User: The target is the toxin ParE1/3/4 from Micrococcales: MSVRRVVTSASADEDILGAIDYYVLSGAIDAASGFIDALQDAKDLIAEFPAIGSSRFALETEILDLRDVGVKRFPFIIFYTDDADAVRIHRVLHNSRDLPVGLAGA
The starting binder is a nanobody: EVQLVESGGGLVQAGGSLRLSCAASGSSLRVFLMRWYRQAPGKQRELVASITSGGNTAYVDSVKGRFTISRDNAENTLYLQMNSLKPEDTAVYYCWDFRSLDDSRDYWGQGTQVTVSS

The two are predicted to dock like this:
């Protein structure tokens, strides 16, 4: 078995849209492109290595299989689980603005 | 499979206008970001304009005030209204979108030629 299928939840899609809106609204068009590339790289990483993410928020959220990885060069964290059918991204949250409120709303 | 098809290019005199369209087909996935790029002969492809799903827009400085990006969500169509065209706007114009993290990365159209004569 090589690469796992990765899917995003509706909440994760909203998180991603909000981040892209933020960079576009701020005039940081190159940052929006960089953020998209870094998201894709992180997705590819967890598709190949689902167990690579940290479990540091699993107890706090009471989601025992919750893992997280950072979005390189950007202050965002991907929260995911390695489910039977797919690796499922639940949230993509800003590490200083959205935690812990974003996790509570997952 | 997602296909992006540009249209509306052509030959126009300087000071003229063109309206480019990009029709998206073959997907129900949510589009996060759409853009127009252009590539002049012998040059690298460059960003022209961006629009988010929420309708927020951004432009490169050289086209601000002359070009307007818009989208029609009901018809899944992206537009670029180009006014006050200059010879330096001559390029192949490409539609681009970023749809879903769980799909292929980004999608590109095949391009439409815009030629602005003096």
How does it sit?

Reply: Mostly against target helices. Numbering each chain sequentially, binder Phe32, Leu33 and Phe98 cover a hydrophobic patch around target Ile20. CDR2 meets target Asp21, Val24 and Leu25, while CDR3 reaches the strand holding Val7 and Thr8. All structures and binding changes here are computed, not measured.

User: Binder Ser104 grazes target Gln40. Should S104G bind worse than the starting design?

Reply: No, about the same is predicted, so the start remains our reference. Glycine skims target Gln40 and Lys43, suggesting the serine contributes little here.

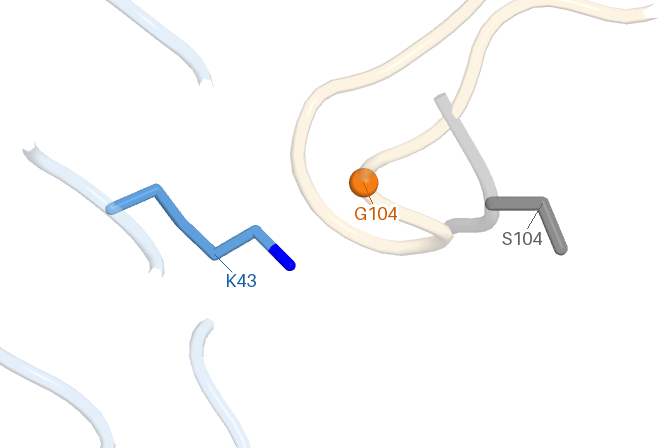
S104G near target Lys43, with old side chains gray, new ones orange and target residues blue. In every panel, a dashed line is a polar contact in that particular model; the discussion ignores those that don't recur across predictions.

User: Binder Asp102 touches target Val7, and Arg105 meets Gln40 and forms salt bridges with Asp41 and Asp44. Does D102S/R105G weaken or strengthen predicted binding?

Reply: It strengthens it in the model, becoming the reference. Ser102 hydrogen-bonds to the target's Thr8 backbone, perhaps outweighing the lost salt bridges, though neither swap is isolated.

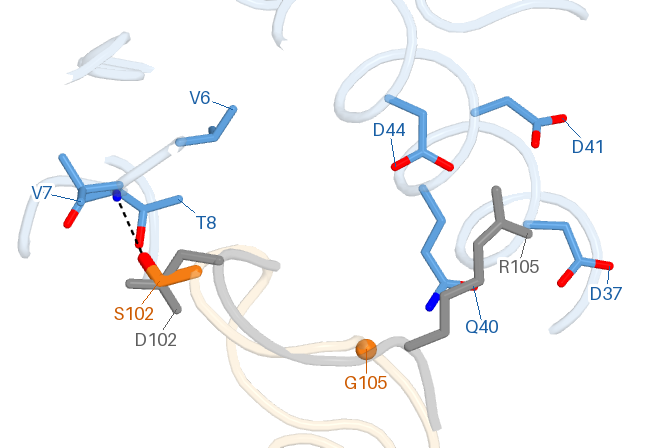
D102S/R105G with target Val7, Thr8, Asp41 and Asp44.

User: Binder Asp103 and Ser104 lightly brush target Lys43 and Gln40, respectively. What would you expect from D103S/S104F?

Reply: Expect much weaker binding, with no reliable placement. Lost charge or added bulk could be responsible.

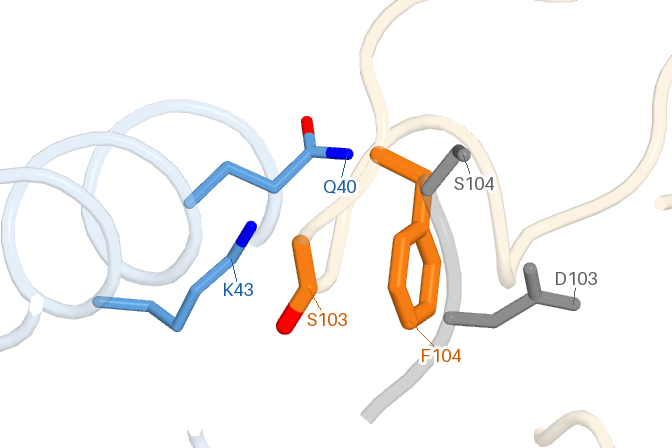
D103S/S104F overlaid on the reference pose, near target Gln40 and Lys43.

User: Binder Ser102 bonds to the target's Thr8 backbone. Determine whether predicted binding rises after S102I.

Reply: No, it is predicted to fall sharply, and the pose becomes uncertain. Isoleucine lacks a hydroxyl, probably sacrificing that hydrogen bond.

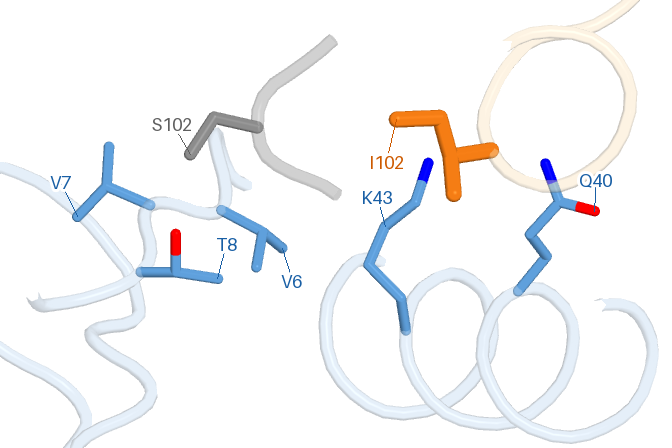
S102I overlaid near target Val7 and Thr8.

User: With S102Y replacing that same serine, should the binder hold on as well?

Reply: No, it should hold less well, with no dependable pose. The drop is milder than with isoleucine, so size alone isn't the explanation; tyrosine's hydroxyl probably reaches too far to substitute.

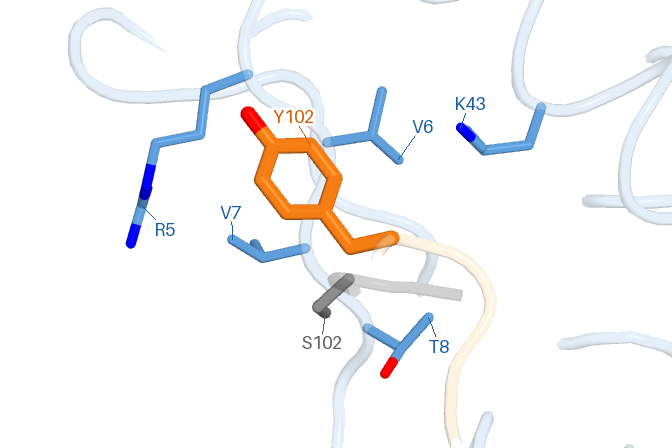
S102Y beside target Val7 and Thr8.

User: Binder Phe32 lies against target Asp13, Ile16 and Leu17, and Ser102 bonds to Thr8. Should F32L/S102I bind worse?

Reply: Yes, far worse by prediction, without a settled pose. S102I alone does similar damage, so this says little about Leu32.

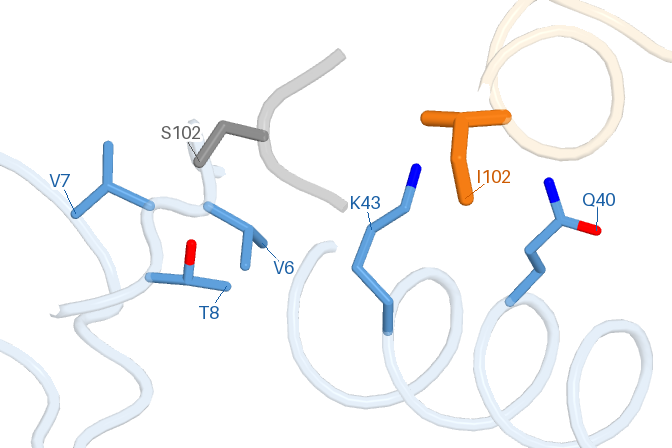
S102I from this pair, overlaid near target Val7 and Thr8.

User: Binder Leu33 touches target Ile20, while Phe98 contacts Ile20, Ile36 and Gln40. Should L33G/F98Y weaken or strengthen the association?

Reply: It should weaken it greatly, and the placement is unclear. Removing leucine could leave a cavity, and tyrosine could push a hydroxyl into greasy surroundings.

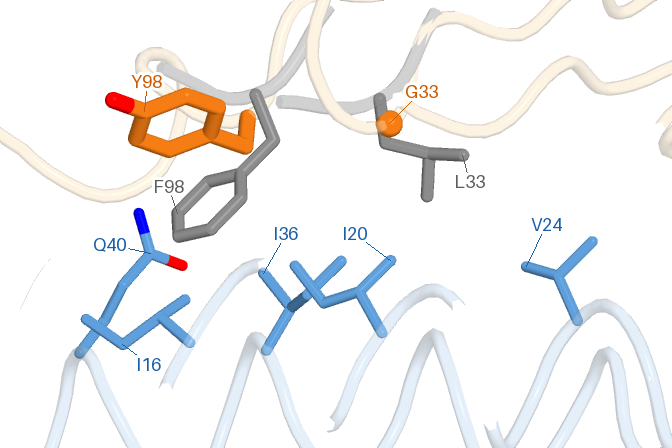
L33G/F98Y overlaid near target Ile20 and Ile36.

User: Binder Thr52 hydrogen-bonds to target Asp21 and touches Val24. What would you expect from T52M?

Reply: Expect weaker binding and a doubtful pose. Methionine is longer and cannot donate that hydrogen bond, which may explain it.

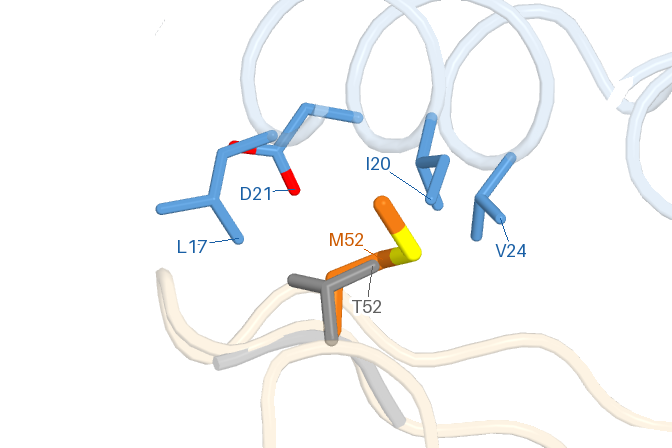
T52M overlaid near target Asp21 and Val24.

User: Binder Asn56 rests on target Leu25, and Phe98 on Ile20, Ile36 and Gln40. Does predicted binding rise after N56S/F98L?

Reply: No, computed binding falls, with no trustworthy pose. Both side chains shrink, so either might leave a gap.

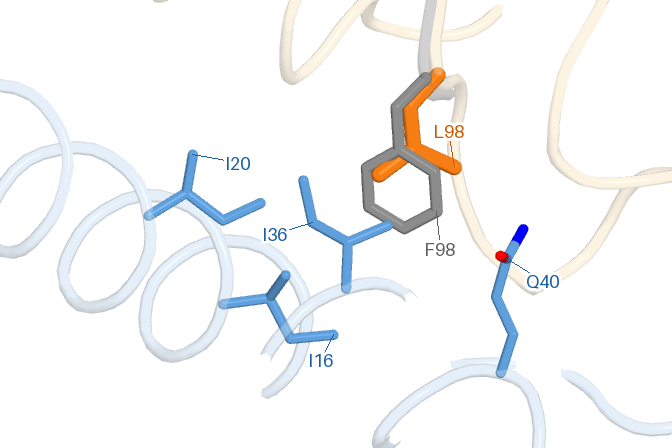
F98L from this pair, with target Ile20, Ile36 and Gln40.

User: Binder Leu33 covers target Ile20, and Asp106 hydrogen-bonds to Gln40. Should L33S/D106S hold on as well?

Reply: No, a far weaker hold is predicted, and no clear pose emerges. The swaps may cost both hydrophobic cover and a polar anchor.

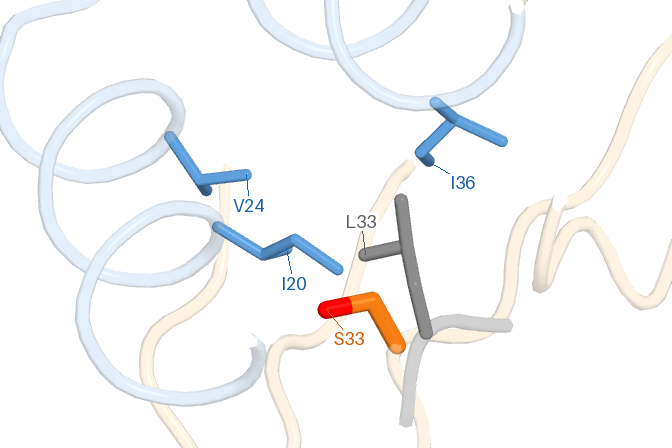
L33S from this pair, overlaid near target Ile20, Val24 and Ile36.

User: Binder Leu33 and Asn56 contact target Ile20 and Leu25, respectively. Should L33R/N56R bind worse?

Reply: Yes, much worse in the prediction, with its position unresolved. Long, charged side chains plausibly suit these hydrophobic partners poorly. Every mutant replacing Leu33 has carried a second swap, so its importance remains an inference.

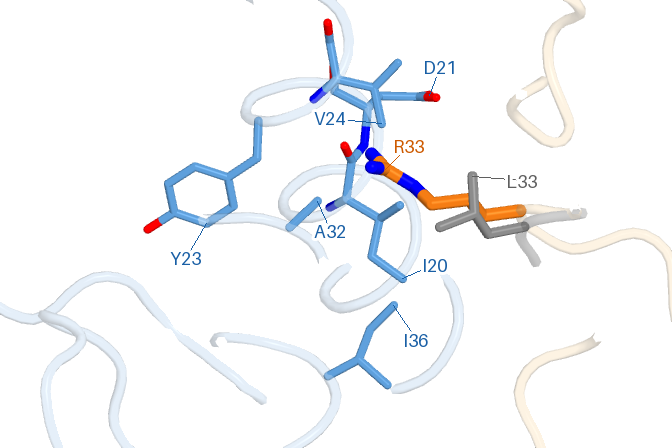
L33R from this pair, overlaid near target Ile20 and Val24.

User: Binder Ser104 still grazes target Gln40. On the D102S/R105G reference, does S104G weaken or strengthen predicted binding?

Reply: It strengthens it greatly in the model, and this mutant becomes the reference. Gly104 itself only skims Gln40, but binder Ser100 gains hydrogen bonds to target Thr8 and Asp13, and binder Trp96 reaches Ile36, while a few other contacts lapse. Consecutive glycines may let CDR3 settle differently, which would explain why this swap was neutral beside Arg105.

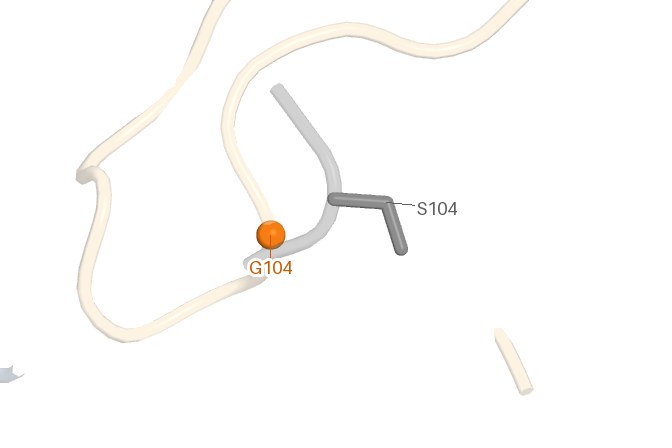
S104G, with no target residue close enough to draw.

User: Binder Asn56 leans on target Leu25, and Gly105 brushes Gln40. What would you expect from N56G/G105S?

Reply: Expect far weaker binding. Gly56 hardly reaches target Val24 and Leu25, while Ser105 still just brushes Gln40. The binder's Ser100 bond to Asp13 and Trp96 contact with Ile36 disappear. Lost packing or a stiffer CDR3 could be the cause.

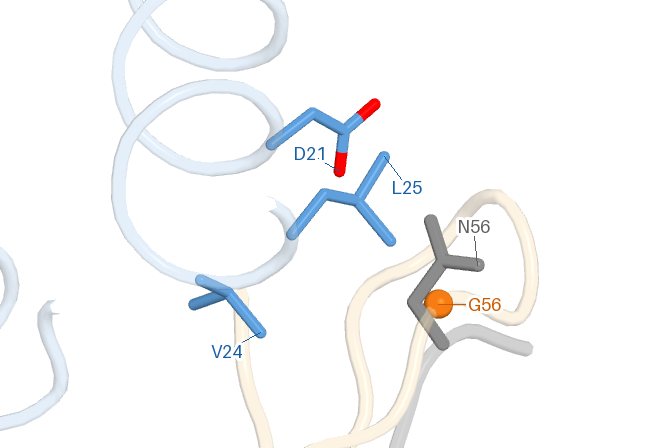
N56G from this pair, with target Asp21, Val24 and Leu25.

User: Binder Phe32 covers target Asp13, Ile16 and Leu17; Phe98 covers Ile20, Ile36 and Gln40. Determine whether predicted binding rises after F32H/F98Y.

Reply: No, it is predicted to fall steeply. His32 makes no lasting contact, and Tyr98 trades target Gln40 for Ile16. Hydrogen bonds from binder Thr52 and Ser100 to Asp21 and Thr8, respectively, also go. The patch seems to prefer nonpolar rings, though either swap could be responsible.

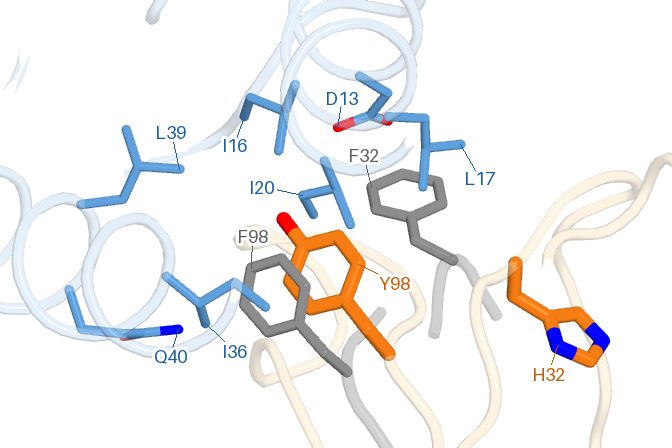
F32H/F98Y with target Ile16, Leu17, Ile20 and Ile36.

User: Binder Gly54 has no persistent target contact. Should G54N hold on as well?

Reply: Yes, and it is predicted to hold even better, making it the reference. Asn54 hydrogen-bonds to target Asp21, as binder Asn56 now does too, although binder Arg30 loses a salt bridge to Glu14. Surrounding the carboxylate with hydrogen-bond donors likely explains the gain.

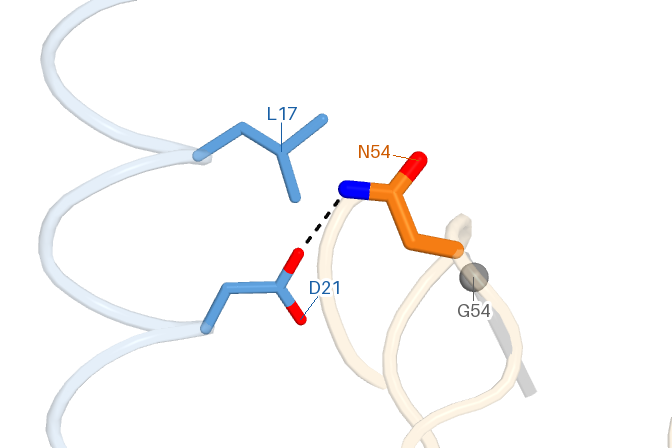
G54N beside target Leu17 and Asp21.

User: Binder Leu29 makes no regular target contact, and Gly105 skims Gln40. Should L29S/G105P bind worse?

Reply: Yes, it should bind far worse. Ser29 stays off the target and Pro105 still skims Gln40, so the contacts don't explain the loss.

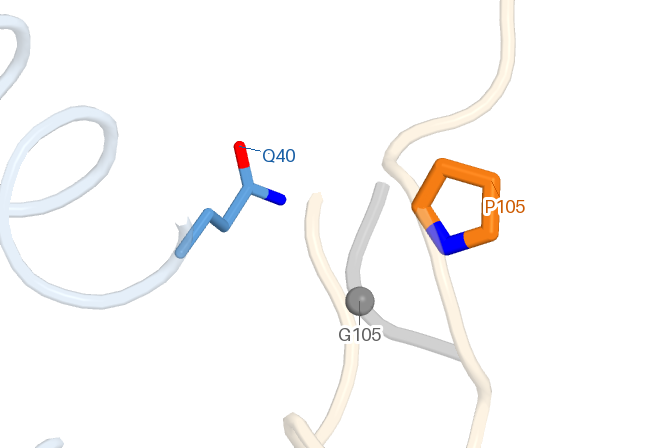
G105P from this pair, near target Gln40.

User: Does G105P alone, replacing that glycine beside target Gln40, weaken or strengthen predicted binding?

Reply: It weakens it greatly in the model, so proline suffices without L29S. Only a faint contact vanishes; more likely, proline's ring restricts a backbone shape that CDR3 needs.

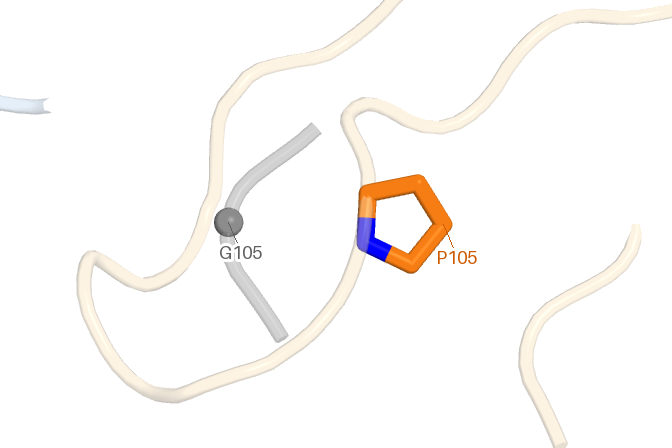
G105P with the earlier binder overlaid on the new pose and no target residue close enough to draw.

User: Binder Arg35 hydrogen-bonds to target Ser33. What would you expect from R35H?

Reply: Expect much weaker binding, with no convincing pose. Histidine is probably too short to keep that bond.

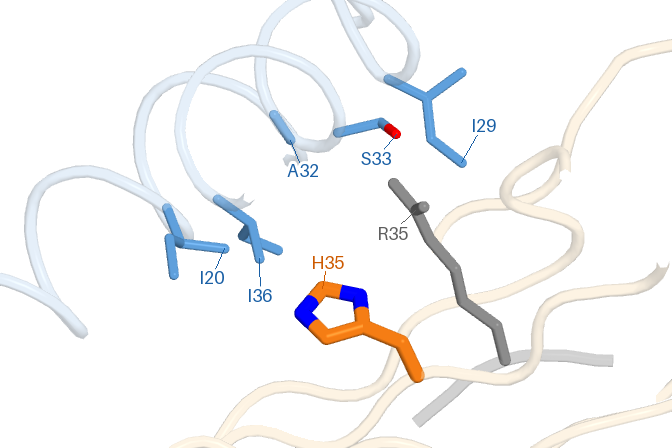
R35H near target Ile29, Ser33 and Ile36.

User: Which design comes out best, and what does this target want?

Reply: The one carrying G54N/D102S/S104G/R105G, predicted to bind far better than the start through a confidently modelled interface: EVQLVESGGGLVQAGGSLRLSCAASGSSLRVFLMRWYRQAPGKQRELVASITSNGNTAYVDSVKGRFTISRDNAENTLYLQMNSLKPEDTAVYYCWDFRSLSDGGDYWGQGTQVTVSS

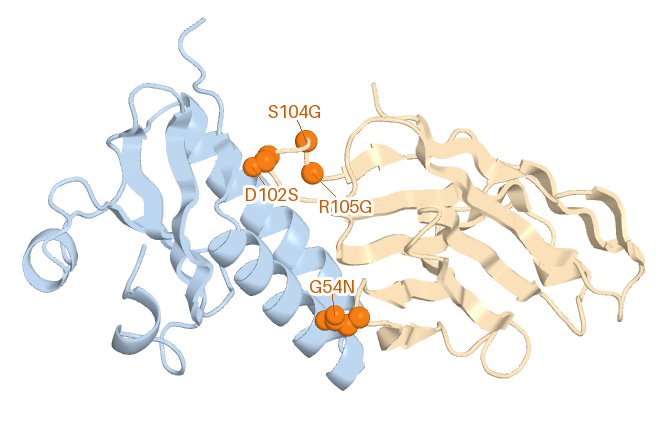
The final complex, with the target pale blue, the binder pale orange and changed side chains as orange spheres.

The predictions favor a hydrophobic center, with binder Phe32, Leu33 and Phe98 covering target Ile16, Leu17, Ile20 and Ile36, and binder Leu101 against Leu39. Support for the first three comes from paired swaps, so their individual shares are uncertain.

Around that center, they favor well-placed hydrogen bonds: binder Thr52, Asn54 and Asn56 to target Asp21, binder Ser100 and Ser102 to Thr8, binder Arg35 to Ser33, and binder Asp106 to Gln40. Glycines at binder positions 104 and 105 appear to help through loop shape.

They argue against bulky replacements for binder Thr52 or Ser102, shortening Arg35, proline at 105 and, more tentatively, smaller or more polar side chains in the hydrophobic center.